Mutating a nanobody against a (2Fe-2S)-binding protein

The target, a (2Fe-2S)-binding protein from a Gracilibacteria bacterium: MTQLRIENNKGELIKEVPIDVGRVLLSQLESHDIEIPNACRTGMCAACMCKIVSGSEHVIKNLRGEPAFPLGEDEVMTCIAGVKETDETIVLQTLYE

The starting binder, a 114-residue nanobody: QVQLVESGGGLVQVGGSLRLSCVVSGSVSIIFRMGWYRQAPGKRREMVADIFIFDFIAYAGSVKGRFTISRDNAKKTSYLQMNNVKPEDTGVYYCRLTSYGDYWGQGTQVTVSS

The two are predicted to dock like this:
């Protein structure tokens, strides 16, 4: 019903998956075979960063830690961020491809 | 006090090339990101390219393969090489530096003419 929509950096759909509150975005995307670059998994290196296209008000940017540097309103580090329960679709775009 | 100064903007013909530079002055600690963003009239500012700590590099899909971001850490300078420019590349280009604060330059106009 409520979906997490993942697009590539050209806006093309990769996949829509059900929202899983309480899990970091990186882990729930990996559980659906969506590969997001990652390295530190602590919010420092930005390898796991995605752009929030819509639904930013439903994104928790610090579910499992704090970003090491200030993030723009449309930026999220998927290794430490999560989502709230919502009826709205949250749309993310990959940053690197 | 950290300041970012862009240079290299101007008029360029479709298919041409232009190189933007951003010099960082002042005392800055660890640099997590240096980037280039652009804003066309009536549009939101958008990412063009970011180079992050450990050299992760992201490009907007519309510029990948045509634009190249690089940096010179010794000179505290970032560069945007713009090749094969298109009319949609017209806009004000801003450099961005992210340390423990987030800093922006004043912008430099790039105009692509046919």
């Amino acid at each position: 019903m409520t979906q997490l929509r993942i697009e590539n950096n050209k806006g093309e759909l990769i996949k829509e998956v059900p929202i899983d509150v309480g899990r970091v975005l990186l882990s729930q995307l990996e559980s659906h075979d969506i590969e997001i670059p990652n390295a530190c998994r602590t919010g420092m290196c930005a390898a796991c960063m995605c752009k929030i296209v819509s639904g930013s008000e439903h994104v928790i940017k610090n579910l499992r830690g704090e970003p090491a540097f200030p993030l723009g309103e449309d930026e999220v580090m998927t290794c430490i961020a999560g989502v709230k329960e919502t009826d709205e679709t949250i749309v993310l775009q990959t940053l690197y491809e | 006090q950290v300041q970012l100064v862009e240079s290299g903007g101007g008029l360029v013909q479709v298919g041409g090339s232009l190189r933007l530079s951003c010099v960082v002055s002042g005392s800055v600690s660890i640099i997590f990101r240096m980037g280039w963003y652009r804003q066309a009239p009536g549009k939101r500012r958008e990412m063009v390219a970011d180079i992050f700590i450990f050299d992760f590099i992201a490009y907007a899909g519309s510029v990948k393969g045509r634009f190249t971001i690089s940096r010179d850490n010794a000179k505290k300078t970032s560069y945007l090489q713009m090749n094969n420019v298109k009319p949609e590349d017209t806009g004000v280009y801003y450099c961005r530096l992210t340390s423990y604060g987030d800093y922006w330059g004043q912008g430099t106009q790039v105009t692509v003419s046919s």

All structures and binding effects described here were computed, and none was measured. Residues are numbered sequentially along each chain, without an antibody numbering scheme.

The site was a largely nonpolar surface formed mostly by loops. From the binder's CDR2, F52 lay against target A46, M49, F69, L95 and Y96, while its neighbours I53, F54, F56 and A58 together covered target M44, C45, A47, L95 and Y96. Binder F32 in CDR1 met target A68 and F69, and T98 in CDR3 also rested on F69. Target E75 formed salt bridges with binder R33 and R96, with the like-charged binder D50 nearby. Binder Y59 made a backbone hydrogen bond to target N9.

Each candidate carried one binder mutation and was compared with the baseline, the best design up to that point.

1. The takeaway for F32Y was that predicted binding held steady. At this CDR1 position, tyrosine rested on target A68 and F69 just as phenylalanine had. The ring was preserved and the added hydroxyl found no evident partner, which may explain why little changed. The starting design remained the baseline.

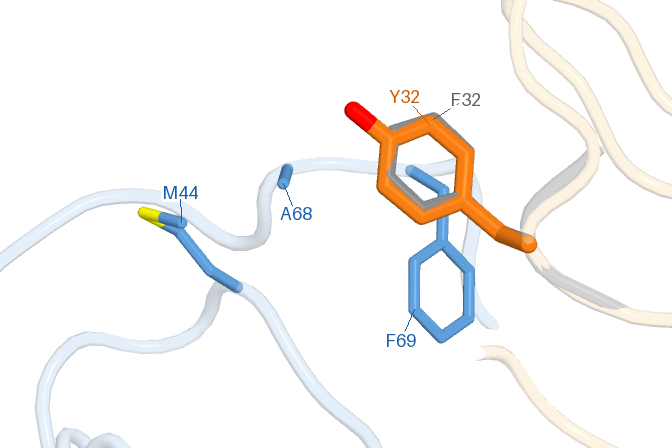
F32Y beside target M44, A68 and F69, with the old side chain in gray, the new one in orange and target residues in blue. Dashes in these pictures mark polar contacts in a single prediction; some don't hold up in repeat predictions, and the text doesn't count them.

2. The T98S variant was expected to bind more strongly than the baseline. This CDR3 residue lost a methyl group but stayed against target F69. Elsewhere, binder F32 reached target M44, binder F56 reached target A39, and framework K64 formed a salt bridge with target E97. The smaller side chain may have let the nanobody settle more closely onto the site. T98S was carried forward.

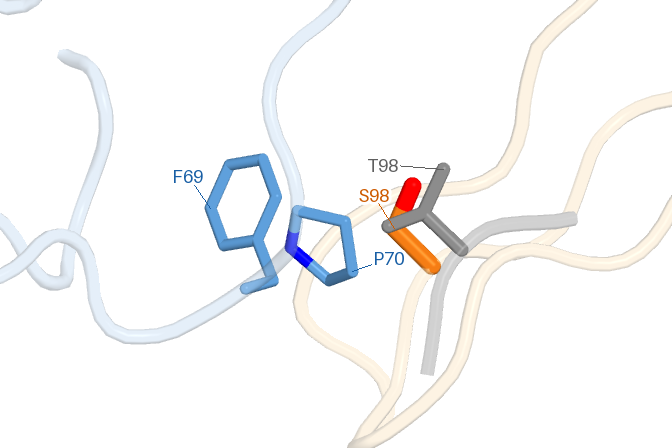
T98S with target F69 and P70.

3. Checked in silico, Y59S looked like a wash. In the new baseline, this CDR2 tyrosine only grazed target N9 and L95, and serine made no lasting contact. Binder F56 slipped off target A39 and C45, and binder K64 came near the like-charged target K10, yet the prediction hardly moved. The tyrosine ring seemed dispensable, but the mutation was not kept.

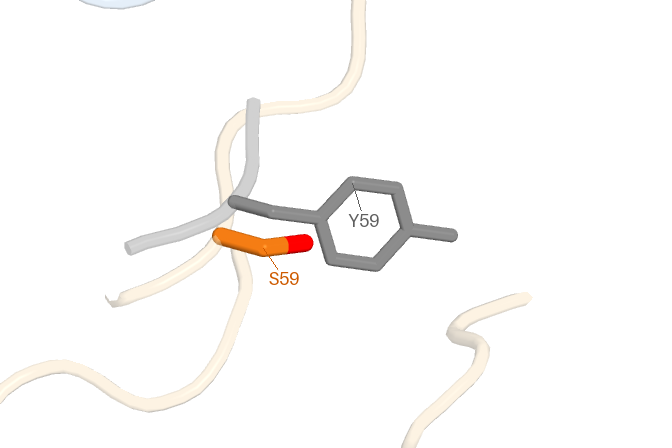
Y59S, with no target residue near enough to be drawn.

4. The model's output for D102S was impaired binding to the target. Both aspartate and serine at this CDR3 position lay against target P70, so the contacts did not explain the decline. Removing a negative charge can alter a loop's shape or electrostatics, though that remained conjecture here. D102 stayed.

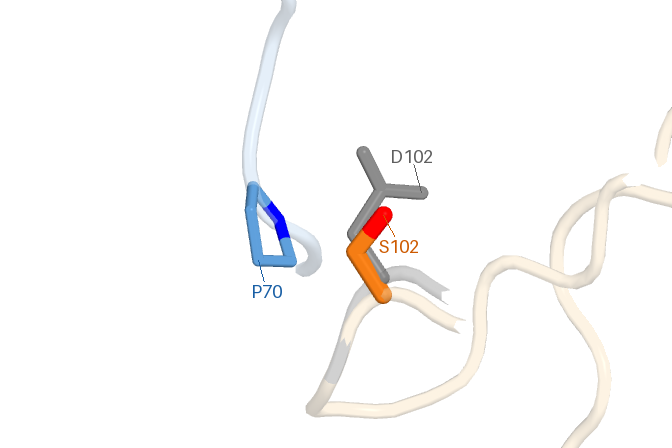
D102S next to target P70.

5. For F52V, the upshot was a large deterioration in predicted binding. The CDR2 phenylalanine had spanned target A46, M49, F69, L95 and Y96, whereas valine reached only A46 and Y96. Binder F54 also lost target M44, and binder F56 lost target A39. In exchange, binder R33 met target F69, and binder D50 left the vicinity of target E75 to touch and hydrogen-bond with target Y96. These gains apparently could not replace a broad ring across a nonpolar patch, and F52 was retained.

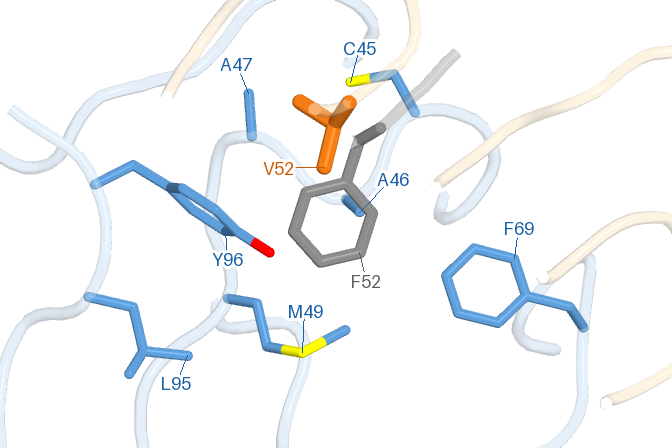
F52V among target C45, A46, A47, M49, F69, L95 and Y96.

6. The Y100F variant was predicted to bind more weakly than the baseline. The CDR3 tyrosine had only brushed target P70, and phenylalanine brushed A68 and P70. Such faint contacts offered no clear reason why losing the hydroxyl should matter. The baseline kept Y100.

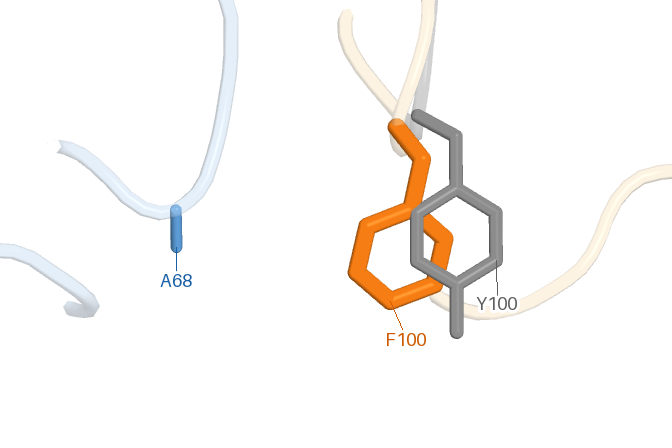
Y100F near target A68.

7. In silico, I57E came out about level with the baseline. Isoleucine and glutamate alike made only glancing contact with target Y96, while binder K64 gained a hydrogen bond to that residue's backbone. This CDR2 position was probably exposed enough to accommodate a charge. The mutation was not carried forward.

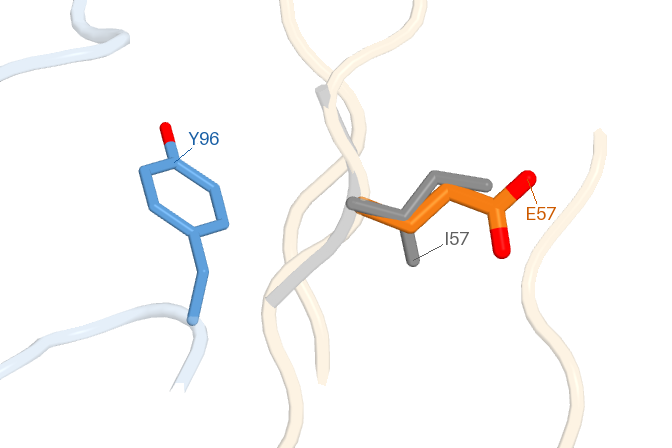
I57E alongside target Y96.

8. Modelling R96N returned severely impaired binding. The CDR3 arginine had formed a salt bridge with target E75, and with asparagine in its place the nanobody could not be reliably positioned on the target. Asparagine is shorter and uncharged, so losing the ion pair was the likely cause, although the new contacts could not be read. R96 stayed.

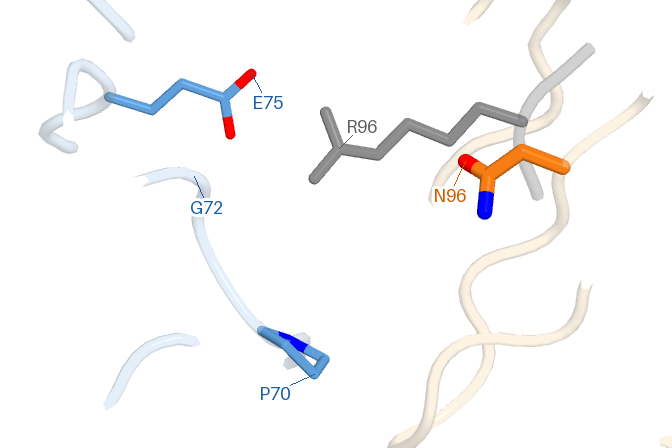
R96N with target P70, G72 and E75.

9. The takeaway for G101A was essentially unchanged predicted binding. Glycine and alanine both skimmed target P70 from CDR3. There seemed to be room for a methyl group but little for it to gain, and the baseline stood.

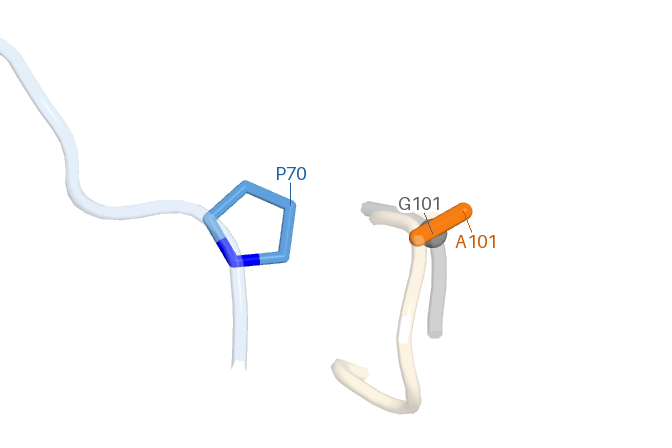
G101A beside target P70.

10. The F32R variant was expected to show weaker binding than the baseline. Phenylalanine had lain against target M44, A68 and F69. Arginine kept A68 and F69 but traded the packing on M44 for a hydrogen bond to its backbone. Meanwhile, binder F54 lost target M44, and binder F56 lost target A39 and C45. The new polar bond apparently did not repay the lost nonpolar contact, and the candidate was dropped.

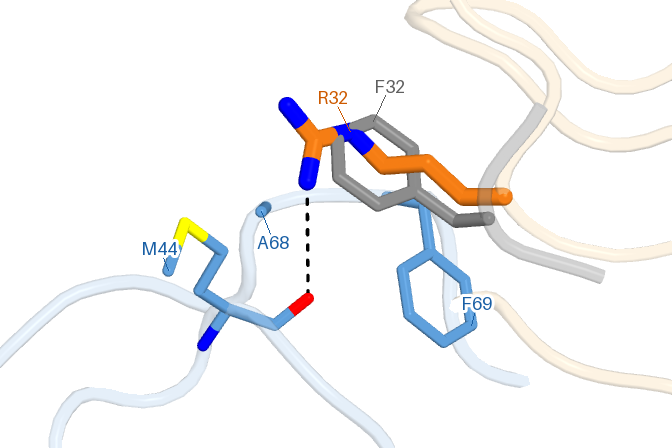
F32R with target M44, A68 and F69.

11. Checked in silico, I57L looked like a downgrade. Leucine, like isoleucine, scarcely reached target Y96, leaving the result unexplained by contacts. Since glutamate had been tolerated here, a simple need for hydrophobicity or for isoleucine's branching did not fit either. I57 remained.

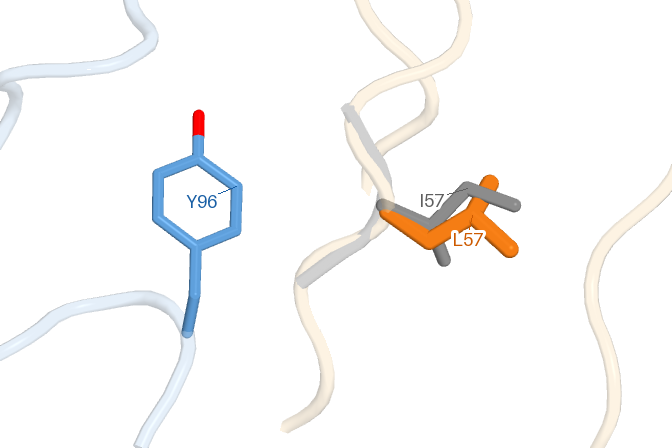
I57L near target Y96.

12. The model's output for S98Y was sharply impaired binding. Serine had sat against target F69, whereas the tyrosine candidate yielded no trustworthy arrangement of the complex. Given that trimming threonine to serine had helped, the ring was probably too large for the space. S98 was kept.

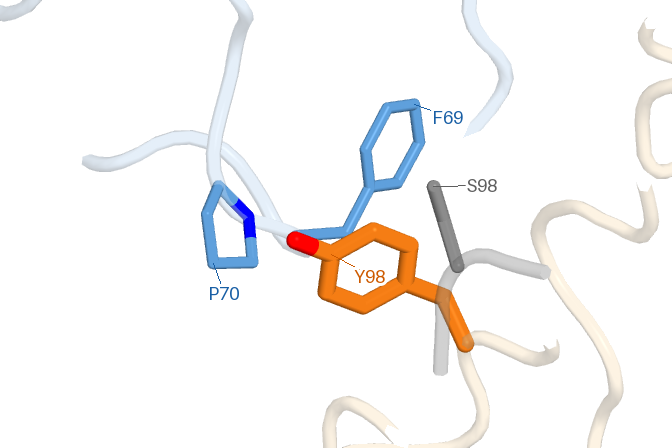
S98Y beside target F69 and P70.

13. For F56I, the upshot was that predicted binding deteriorated. The CDR2 phenylalanine had covered target A39, C45, A47 and Y96, and isoleucine held all but A39. Binder F32 also lost target M44, and binder F52 lost target Y96. The ring's longer reach may have supported its neighbours' packing as well as its own, and F56 stayed.

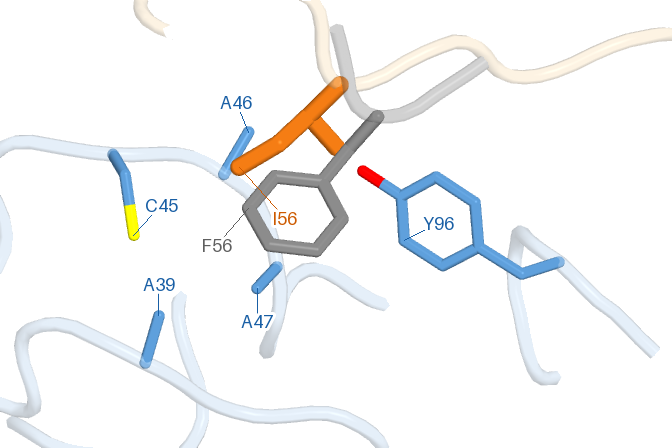
F56I among target A39, C45, A46, A47 and Y96.

14. The F54L variant was predicted to bind more strongly than the baseline. Phenylalanine at this CDR2 position had touched target M44 and C45. Leucine touched only C45, and binder F56 lost its own contact with that residue. The contacts alone therefore did not explain the gain, though a smaller, more flexible side chain may have fitted this target loop with less strain. F54L joined T98S in the baseline.

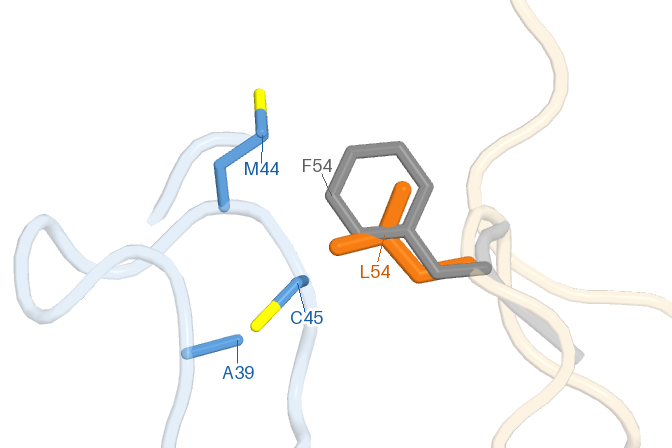
F54L with target A39, M44 and C45.

15. In silico, S98R looked like a major downgrade. The baseline serine rested on target F69, but with arginine no dependable bound structure emerged. Arginine and tyrosine differ greatly in chemistry and fared similarly here, which pointed to bulk as the shared problem. The baseline was unchanged.

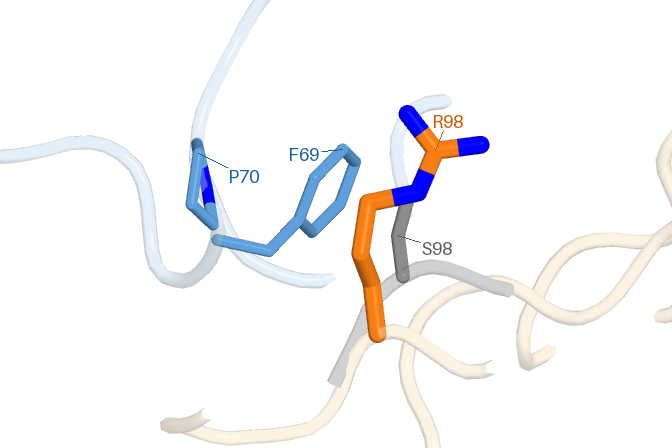
S98R next to target F69 and P70.

16. Modelling F32Y on the F54L/T98S baseline returned improved binding. Tyrosine lay against target M44, A68 and F69, as phenylalanine had, so no new contact accounted for the gain. In the starting design, where the same mutation had made little difference, neither ring packed against M44. The intervening mutations may have seated this position in a way that suited tyrosine, although their separate roles were not tested. F32Y was carried forward.

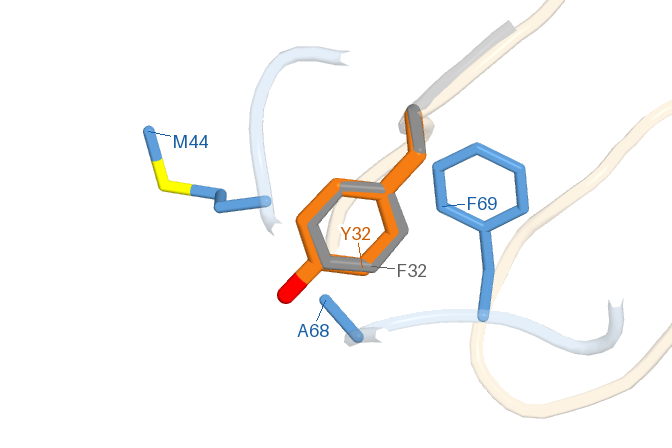
F32Y alongside target M44, A68 and F69.

The best design overall was F32Y/F54L/T98S. Its predicted binding was far better than that of the starting nanobody, and its interface was modelled with confidence.

Its sequence: QVQLVESGGGLVQVGGSLRLSCVVSGSVSIIYRMGWYRQAPGKRREMVADIFILDFIAYAGSVKGRFTISRDNAKKTSYLQMNNVKPEDTGVYYCRLSSYGDYWGQGTQVTVSS

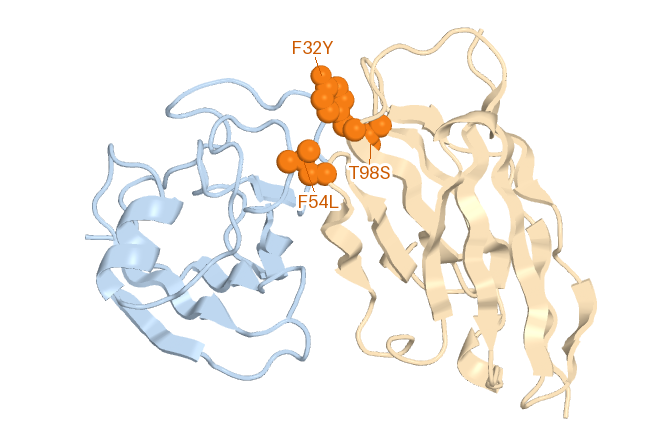
The whole final complex, with the target in pale blue, the binder in pale orange and the side chains changed by F32Y/F54L/T98S as orange spheres.

Taken together, the predictions favored a binder that covered the target's nonpolar patch and paired positive charge with target E75. In CDR2, they preferred a broad ring at F52, spanning target A46, M49, F69, L95 and Y96, and another at F56, against target A39, A47 and Y96. Smaller aliphatic residues were unfavorable at both, especially position 52, whereas position 54 did better with leucine beside target C45. In CDR1, position 32 suited an aromatic ring over target M44, A68 and F69. Arginine did worse there, and tyrosine pulled ahead only in the F54L/T98S background.

In CDR3, the predictions favored arginine at position 96 for its salt bridge to target E75, and a small serine at position 98 against target F69. Binder R33 and K64 also formed salt bridges, to target E75 and E97 respectively, and binder I53 and A58 added packing, but none of these was varied. Around the edge, Y59S, I57E and G101A were tolerated without benefit, while I57L, Y100F and D102S lowered predicted binding, so light contact did not make a position free to change. The mutations the predictions most strongly disfavored were shrinking F52, replacing R96 with a short neutral residue and putting a bulky side chain at position 98.